# Modelled replacements at the interface between a 76-residue minibinder and archaeal ribosomal protein L35Ae

The target is the 50S ribosomal protein L35Ae from Archaea, a component of the large ribosomal subunit. Its chosen site poses a mixed chemical problem. Greasy and aromatic side chains (Trp8, Val10, Phe12, Leu14, Val19, Ile25, Leu81) lie close to cationic Lys17, Arg18 and Lys65 and to three histidines, His63, His66 and His67. A binder must cover the first group without leaving the second unanswered.

Every structure here is modelled, and every stated effect on binding comes from a calculation on the interface, not from an experiment.

Target, L35Ae: MPKKIEAWIVNFRLGGKRVYPKQLILKVKDEYEKDADPNKMLGSRVEIPWIHETFIGKITKKHGKHHWLATFRKGLPGQVLGHTVYIYLRD

Binder, starting design: SWDRIERIVRREFERLGFRVKIARKKDFMAVQLTDKDGDLYYLPFLNLKLMGYAEKYFSPEKREEFKEVFELLRRQ

The two are predicted to dock like this:
């Protein structure tokens, strides 16, 4: 079974004056920081449980020193901010 | 209004030495702060308010450094 860890949805990715609606900036929760090995994080499936659907995406890259980028299959509502995303680590 | 909030964020955090990047969409505003060392900090706003648990991500030192700006934003 893949190990499941949790991250905070901190913000949407920004570019110029626009928001990338399918890309989230994540911060792994403190209790899972030791599990966030780059070799396992990159490409891992991410899920956000929502009222009528679960949003599906993947970790696409390390973002700065303390964050990760995740790209989702479709644009996300702003209300996801501050909620938990679940990361299913590879291996 | 979003314009007033954006103005306060840009003015106050630039005064504190941060580079400020802001983008807006309909009901939220995404703020990225970059300090002189290249470290990133994020301020998510929804429905004209800084989201309440955003402050949880900051160390006690950063919460104190940003305290006056957070108070200004709350009064908006």
């Amino acid at each position: 079974m893949p190990k499941k860890i949790e991250a905070w949805i901190v913000n949407f990715r920004l570019g110029g004056k626009r928001v990338y609606p399918k890309q989230l900036i994540l911060k792994v929760k403190d209790e899972y920081e030791k599990d966030a090995d780059p070799n396992k994080m990159l490409g891992s499936r991410v899920e956000i449980p929502w009222i009528h659907e679960t949003f599906i995406g993947k970790i696409t890259k390390k973002h700065g020193k303390h964050h990760w980028l995740a790209t989702f299959r479709k644009g996300l509502p702003g209300q996801v901010l501050g909620h938990t995303v679940y990361i299913y680590l590879r291996d | 209004s979003w314009d007033r909030i954006e103005r306060i964020v840009r003015r106050e955090f630039e005064r504190l030495g941060f580079r400020v990047k802001i983008a807006r969409k309909k009901d939220f505003m995404a703020v990225q702060l970059t300090d002189k060392d290249g470290d990133l900090y994020y301020l998510p706003f929804l429905n004209l308010k800084l989201m309440g648990y955003a402050e949880k991500y900051f160390s006690p030192e950063k919460r104190e450094e940003f305290k006056e700006v957070f108070e200004l934003l709350r009064r908006q």

The starting binder meets the target mainly through three strands and the loops after them. In its model, binder Phe28 covers target Phe12, Val19 and Gly78, Tyr42 reaches a pocket around target Val10 and Ile25, and Asp39 forms a salt bridge with target Lys65. This design is the first reference; a variant replaces it only when its predicted affinity is higher.

## Val31 to leucine, Tyr42 to valine

With leucine in place of Val31 and valine in place of Tyr42, predicted affinity falls, and the reference stands. Val31, on strand 2, makes a backbone hydrogen bond to target Asn11. Tyr42, on strand 3, lies against target Val10, Asn11, Ile25 and His67 and hydrogen-bonds to His63. The variant has no reliable modelled pose, so its new contacts are unknown. Valine cannot supply tyrosine's polar group, which may contribute to the loss.

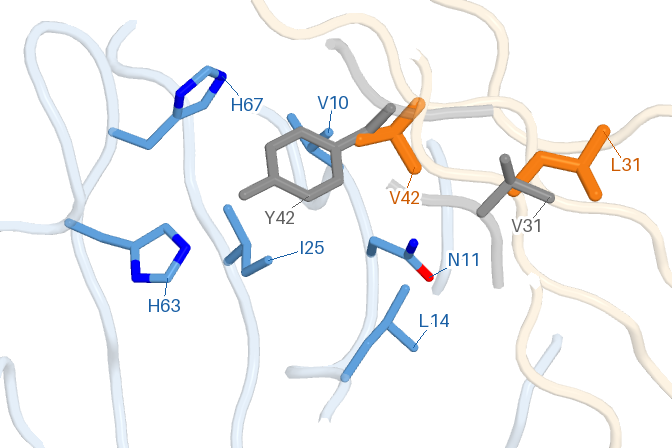
Valine at binder position 42 and leucine at 31 (orange) over the original side chains (gray), with target residues including Val10, Asn11, Ile25 and His63 in blue. Only one of the repeated predictions is pictured each time, with dashes for its possible hydrogen bonds; only those that persist from model to model count as bonds in the text.

## Ala23 to tyrosine, Tyr42 to leucine

Tyrosine in place of Ala23 and leucine in place of Tyr42 together lower predicted affinity; the reference is kept. Ala23, on strand 1, is a small residue resting on target Leu14 and Arg18, while Tyr42 has the contacts described above. Again the model gives no dependable placement. Leucine is greasy but cannot hydrogen-bond to His63 through its side chain, a plausible part of the cost, though the bulkier residue 23 may share it.

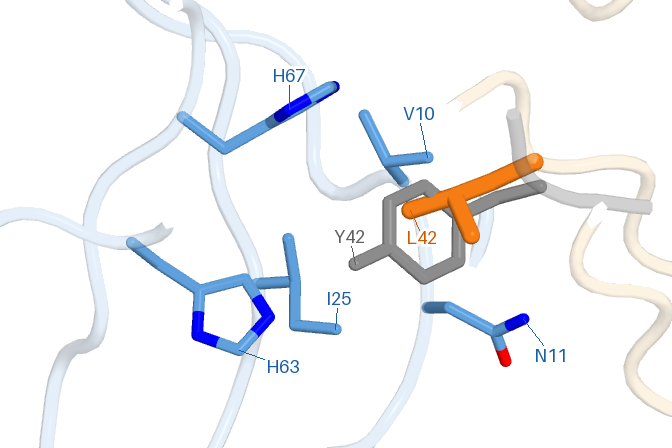
Leucine in place of binder Tyr42, near target Val10, Asn11, Ile25, His63 and His67.

## Ile22 to arginine, Asp37 to glutamate, Leu40 to alanine, Tyr57 to phenylalanine

Combining arginine for Ile22, glutamate for Asp37, alanine for Leu40 and phenylalanine for Tyr57 produces a fall in predicted affinity, so nothing is carried forward. Three of the original residues make only light contact: Ile22 with target Leu14, Gly16 and Lys17, Asp37 with Lys65, and Leu40 with His63, Gly64 and His67. Tyr57, in a loop, sits firmly on target Val10. One possible reason is that arginine brings positive charge towards target Lys17, but the pose is uncertain and the four effects cannot be separated.

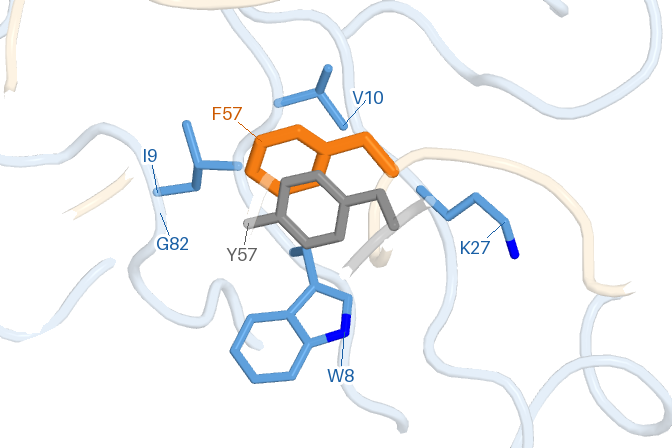
Phenylalanine in place of binder Tyr57, with target Trp8, Ile9, Val10, Lys27 and Gly82.

## Lys25 to isoleucine, Phe28 to methionine, Ala30 to proline, Gln32 to glutamate

Isoleucine for Lys25, methionine for Phe28, proline for Ala30 and glutamate for Gln32 leave predicted affinity essentially unchanged, and the reference remains. Isoleucine 25 now rests on target Val19, where lysine only brushed Pro21. Methionine 28 keeps target Phe12 and Gly78 but gives up Val19, which proline 30 gains alongside the Leu14 contact that alanine already had. Residue 32 touches target Leu14 and His63 lightly in either form. Small gains and losses seem to cancel.

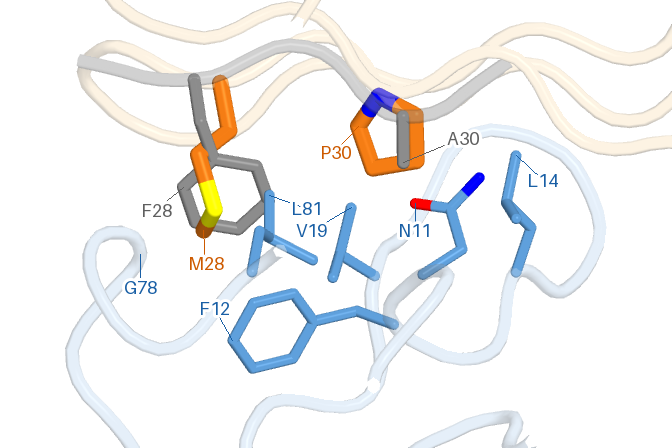
Methionine at binder position 28 and proline at 30, near target Phe12, Leu14, Val19 and Gly78.

## Ile22 to valine, Phe28 to asparagine, Asp39 to leucine, Tyr53 to serine

This variant carries valine for Ile22, asparagine for Phe28, leucine for Asp39 and serine for Tyr53. Its predicted affinity falls, and the reference is retained. At the outset Phe28 covers target Phe12, Val19 and Gly78, Asp39 pairs with Lys65, and loop residue Tyr53 lies on Leu81 and Gly82; Ile22 contributes little. No trustworthy pose shows what succeeds them. Leucine has no charge to offer Lys65, and asparagine and serine are poorer greasy cover, so several losses could add up.

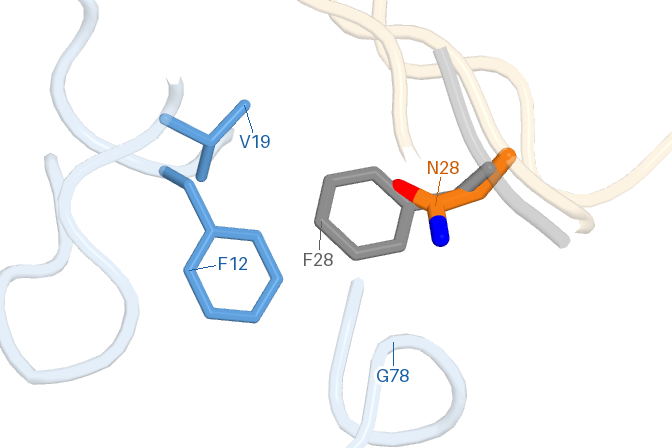
Asparagine in place of binder Phe28, laid onto the earlier design's pose beside target Phe12, Val19 and Gly78.

## Ala30 to leucine, Asp39 to glutamate, Leu40 to tyrosine, Pro44 to tryptophan

Leucine in place of Ala30, glutamate for Asp39, tyrosine for Leu40 and tryptophan for Pro44 bring a large rise in predicted affinity, and all four replacements enter the new reference. On strand 2, leucine 30 extends alanine's contact with target Leu14 to Phe12 and Val19. On strand 3, glutamate 39 keeps the salt bridge to Lys65 and adds a hydrogen bond to His66; tyrosine 40 settles on His63 and Gly64; and tryptophan 44 covers Val10, Leu81 and Gly82, which proline barely met. Binder Lys25 also gains contact with target Phe12 and a side-chain hydrogen bond to the backbone of Leu76, while Phe28 shifts from Phe12 and Val19 towards Gln79. Larger side chains covering more greasy surface probably help, but the four shares are not resolved.

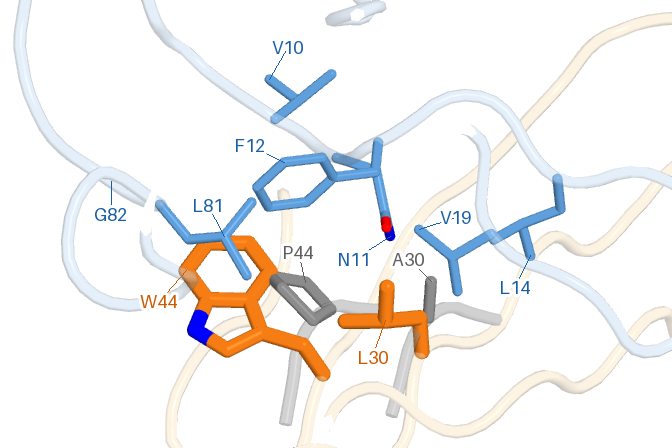
Leucine at binder position 30 and tryptophan at 44, among target Val10, Phe12, Leu14, Val19, Leu81 and Gly82.

## Arg24 to valine, Gln32 to glutamate

With valine for Arg24 and glutamate for Gln32, predicted affinity rises, and both replacements are carried forward. The contacts hardly explain it: strand 1 residue 24 only skims target Val19 after the change, having also skimmed Lys17 before, and residue 32 still makes light contact with Leu14 and His63. Removing a positive charge and adding a negative one near a cationic site is a reasonable inference for the gain.

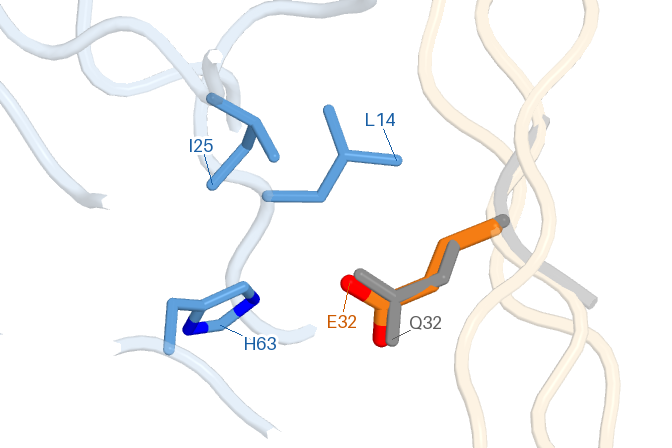
Glutamate in place of binder Gln32, near target Leu14, Ile25 and His63.

## Glu32 to aspartate, Glu39 to leucine

Aspartate for Glu32 combined with leucine for Glu39 causes a large fall in predicted affinity, and the reference holds. Glu32 touches target Leu14 and His63 only lightly, whereas Glu39 lies along Lys65. The variant's pose is not dependable. Leucine's lack of charge beside Lys65 is the likelier problem, although the shorter acid at 32 changes at the same time.

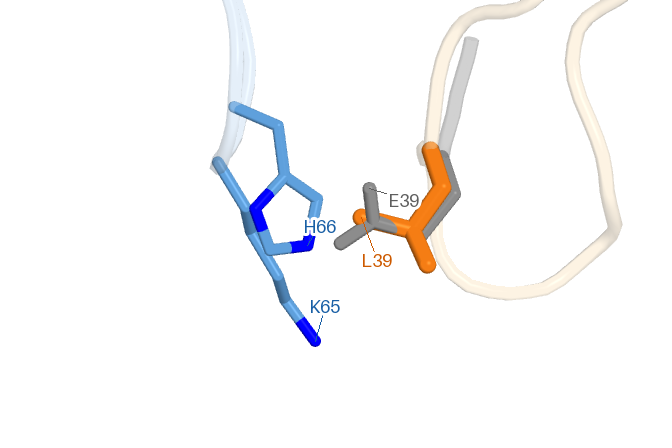
Leucine in place of binder Glu39, laid onto the earlier design's pose beside target Lys65 and His66.

## Lys25 to glutamate, Leu30 to phenylalanine

Glutamate in place of Lys25 and phenylalanine in place of Leu30 reduce predicted affinity; neither is adopted. Phenylalanine 30 keeps target Phe12, Leu14 and Val19 and adds Asn11 and Leu81, yet binder Phe28 loses its own contact with Leu81. Glutamate 25 retains Val19 but drops Phe12 and lysine's hydrogen bond to the backbone of Leu76. The extra aromatic contact may not repay what is lost at position 25.

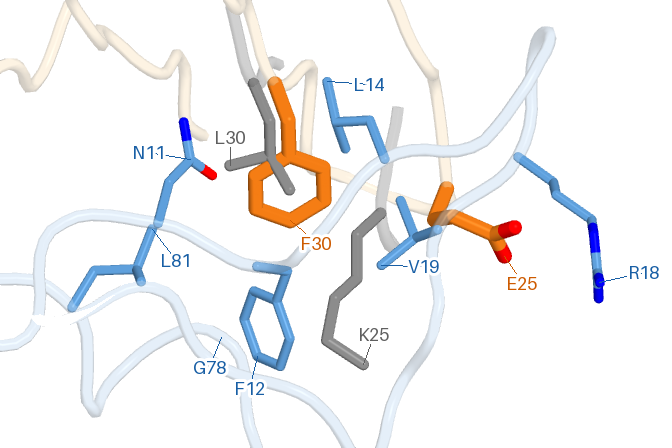
Phenylalanine at binder position 30 and glutamate at 25, with target Phe12, Leu14, Val19 and Leu81.

## Lys21 to arginine, Ala23 to isoleucine, Leu43 to phenylalanine, Trp44 to phenylalanine

Arginine for Lys21, isoleucine for Ala23 and phenylalanine for both Leu43 and Trp44 give a large fall in predicted affinity, and the reference is unchanged. Several contacts actually grow: arginine 21 adds a side-chain hydrogen bond to the backbone of target Leu14, isoleucine 23 reaches Arg18 and Val19 as well as Leu14 and Lys17, and phenylalanine 43 makes a backbone hydrogen bond to Asn11. Against this, phenylalanine 44 keeps Leu81 but loses Val10 and Gly82, and Lys25 loses Phe12 and its bond to Leu76. The smaller ring at 44 may leave greasy surface exposed.

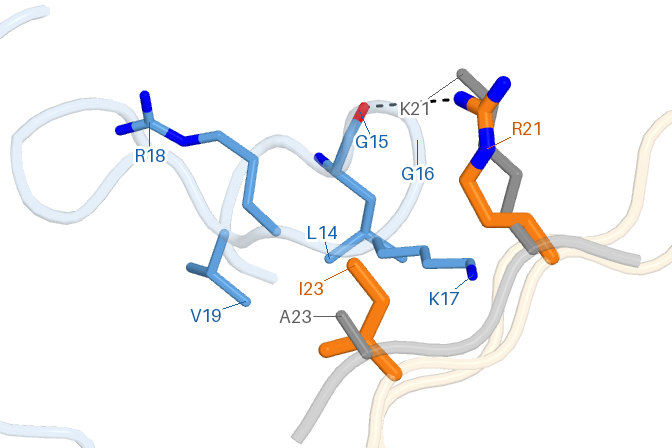
Isoleucine at binder position 23 and arginine at 21, near target Leu14, Lys17, Arg18 and Val19.

## Tyr42 to glutamate, Tyr57 to phenylalanine

Glutamate for Tyr42 together with phenylalanine for Tyr57 sharply lowers predicted affinity, leaving the reference in place. Tyr42 still occupies the surface around target Val10, Asn11, Ile25 and His67, with its hydrogen bond to His63, and Tyr57 rests on Val10. No firm pose emerges for the variant. A charged side chain facing the greasy Val10 and Ile25 is a likely source of the penalty.

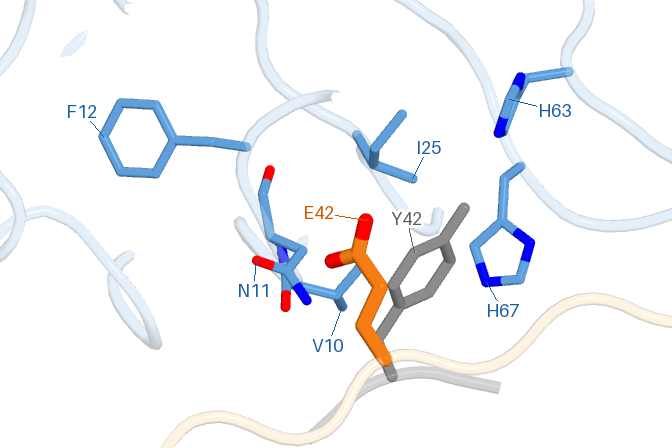
Glutamate in place of binder Tyr42, laid onto the earlier design's pose near target Val10, Ile25, His63 and His67.

## Glu32 to aspartate, Tyr42 to alanine

Aspartate for Glu32 and alanine for Tyr42 bring predicted affinity down, and the reference persists. Alanine keeps target Val10 and Asn11 but loses Ile25, His67 and the hydrogen bond to His63. Aspartate 32 sits more closely on Leu14. Nearby, binder Tyr40 leaves His63 and Gly64 for Val10 and a hydrogen bond to Asn11, and Asp37 gains a backbone hydrogen bond to Lys65. Alanine is probably too small and too plain to replace what tyrosine offers.

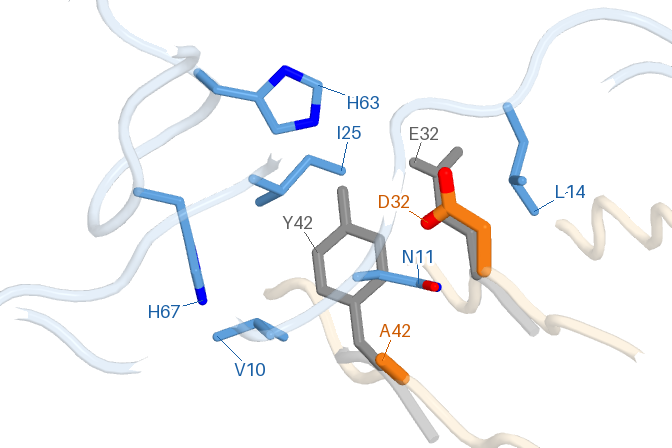
Alanine at binder position 42 and aspartate at 32, with target Val10, Asn11, Leu14, Ile25 and His63.

## Lys21 to tyrosine, Ile22 to valine, Leu30 to alanine, Val31 to alanine

Here tyrosine replaces Lys21, valine replaces Ile22, and alanine replaces both Leu30 and Val31. Predicted affinity drops by a large margin, and none of the four is kept. Lys21 lies on target Leu14, Leu30 covers Phe12, Leu14 and Val19, and Val31 makes its backbone hydrogen bond to Asn11; Ile22 is marginal. The modelled pose is unreliable. Trimming leucine 30 to alanine removes greasy bulk, a plausible but unisolated cause.

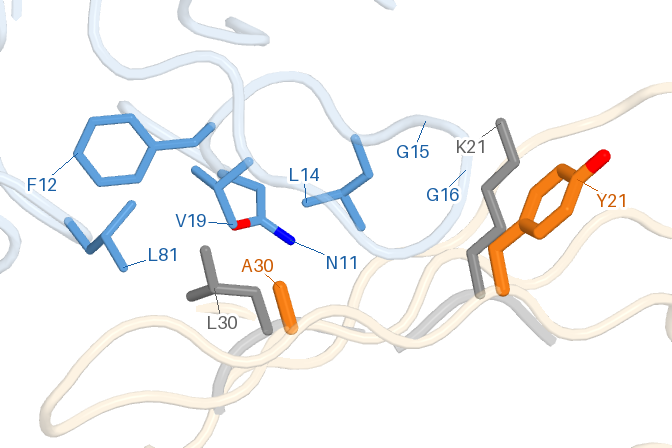
Alanine at binder position 30 and tyrosine at 21, near target Phe12, Leu14, Val19 and Leu81.

## Asp37 to glutamate, Leu43 to aspartate

Glutamate for Asp37 plus aspartate for Leu43 results in a large fall in predicted affinity, and the reference stays. The contacts do not account for it: in the reference Asp37 has no lasting contact with the target, and Leu43, on strand 3, only grazes Asn11. With no dependable pose for the variant, the cause remains open.

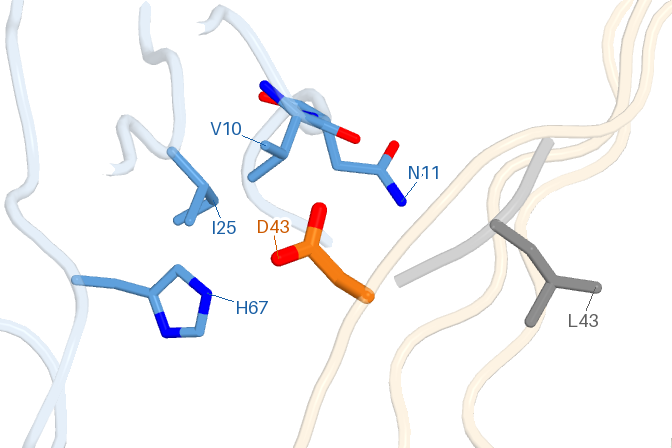
Aspartate in place of binder Leu43, laid onto the earlier design's pose near target Val10, Asn11, Ile25 and His67.

## Phe18 to tyrosine, Asp37 to glutamate, Tyr42 to asparagine, Tyr57 to phenylalanine

Tyrosine for Phe18, glutamate for Asp37, asparagine for Tyr42 and phenylalanine for Tyr57 raise predicted affinity, and all four join the reference. Asparagine 42 gives up target Ile25, His67 and the hydrogen bond to His63, but stays on Val10 and Asn11 and hydrogen-bonds to Asn11. Binder Glu32 now makes a hydrogen bond to His63. Phenylalanine 57 adds Trp8 to its Val10 contact, glutamate 37 brushes Lys65, and residue 18 has no steady contact either way. Asparagine's small polar side chain seems well matched to Asn11, though the gain belongs to the set.

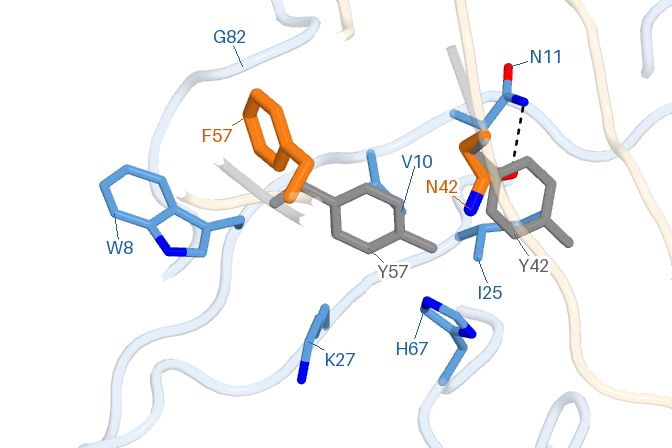
Asparagine at binder position 42 and phenylalanine at 57, with target Trp8, Val10, Asn11, Ile25 and His67.

## Ala23 to proline, Lys25 to arginine, Glu32 to glutamine, Phe57 to serine

Proline for Ala23, arginine for Lys25, glutamine for Glu32 and serine for Phe57 lead to a large fall in predicted affinity; the reference is preserved. Beforehand, Ala23 rests on target Lys17 and Arg18, Lys25 covers Phe12, Val19 and Pro77 and bonds to the backbone of Leu76, Glu32 hydrogen-bonds to His63, and Phe57 covers Trp8 and Val10. The variant's own contacts cannot be read with confidence. Serine lacks the aromatic surface to cover Trp8, one likely loss among several.

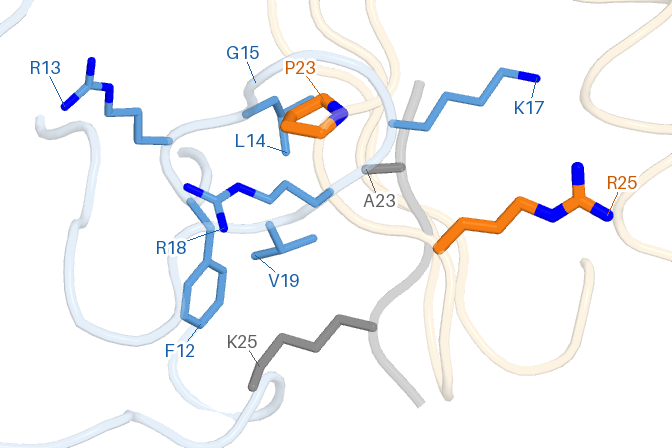
Arginine at binder position 25 and proline at 23, laid onto the earlier design's pose near target Phe12, Leu14, Lys17, Arg18 and Val19.

## Phe28 to methionine, Glu39 to leucine, Leu43 to alanine, Lys56 to valine

Methionine for Phe28, leucine for Glu39, alanine for Leu43 and valine for Lys56 cut predicted affinity heavily, and the reference is not altered. Phe28 now covers target Gly78, Gln79 and Leu81; Glu39 hydrogen-bonds to His66 and to the backbone of Lys65; loop residue Lys56 lies on Trp8; Leu43 hardly matters by contact. The new pose is unclear. Leucine 39 cannot make the acid's side-chain hydrogen bonds, which probably accounts for part of the fall.

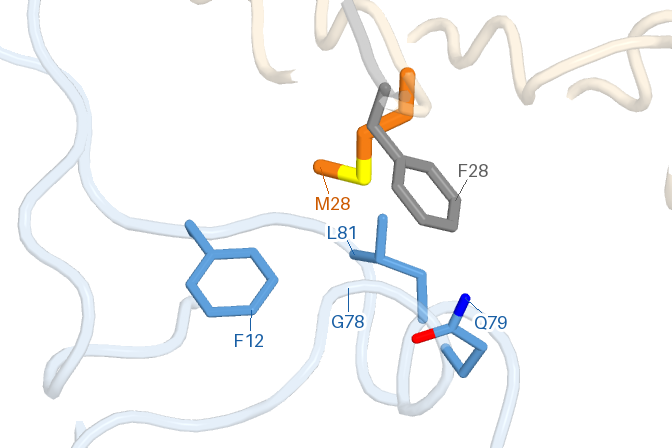
Methionine in place of binder Phe28, laid onto the earlier design's pose near target Phe12, Gly78, Gln79 and Leu81.

## Leu30 to methionine, Glu37 to tyrosine, Asn42 to leucine, Lys56 to asparagine

Methionine for Leu30, tyrosine for Glu37, leucine for Asn42 and asparagine for Lys56 also cause a large fall in predicted affinity, and the reference is kept. Leu30 covers target Phe12, Leu14 and Val19, Asn42 hydrogen-bonds to Asn11, Lys56 lies on Trp8, and Glu37 only skims Lys65. No confident placement is available for the replacements. Leucine 42 loses asparagine's polar group, a probable contributor.

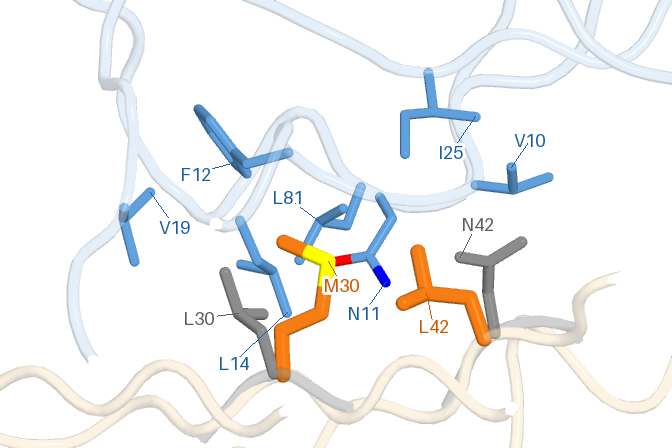
Leucine at binder position 42 and methionine at 30, laid onto the earlier design's pose near target Val10, Asn11, Phe12, Leu14 and Val19.

## The best design and what this target wants

The overall best is the reference carrying asparagine 42 and phenylalanine 57, with a predicted affinity far above that of the starting design and a confidently modelled interface.

Binder, best design: SWDRIERIVRREFERLGYRVKIAVKKDFMLVELTDKEGEYYNLWFLNLKLMGYAEKFFSPEKREEFKEVFELLRRQ

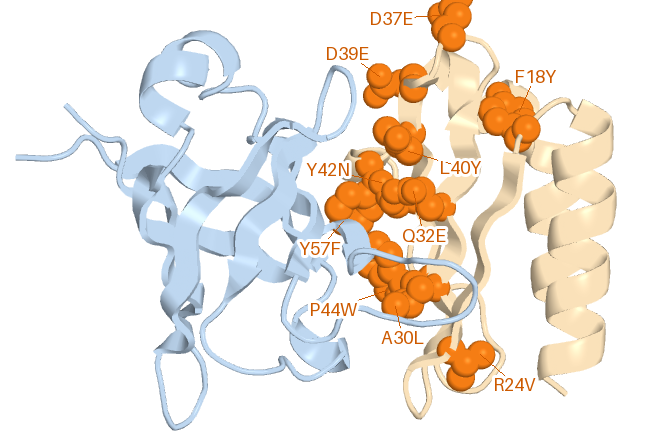
The whole modelled complex, target in pale blue and binder in pale orange, with side chains that differ from the starting design as orange spheres.

The predictions favor a greasy core flanked by polar and acidic contacts. Leucine at binder position 30 suits target Phe12, Leu14 and Val19; alanine, phenylalanine and methionine there all appear in weaker variants. Tryptophan at 44 covers Val10, Leu81 and Gly82 better than phenylalanine does, and an aromatic residue at 57 suits Val10 and Trp8. Phenylalanine at 28 is a sound choice, although methionine there was tolerated in one early combination.

Around this core, position 39 calls for an acid facing Lys65 and His66: leucine there accompanies a fall each time. Glutamate at 32 can reach His63, and tyrosine at 40 lies beside it. Lysine at 25 serves both greasy contact and a hydrogen bond to the backbone of Leu76. Position 42 favors small and polar asparagine; valine, leucine, alanine and glutamate all coincide with losses. Val31 holds a backbone hydrogen bond to Asn11, and both of its replacements sit in weaker variants.

What to avoid, then, is uncharged side chains opposite Lys65, an acid at position 42, and shrinking the residues that cover the greasy patch. Because replacements were always made in combination, these are preferences drawn from recurring patterns, not measured contributions of single residues.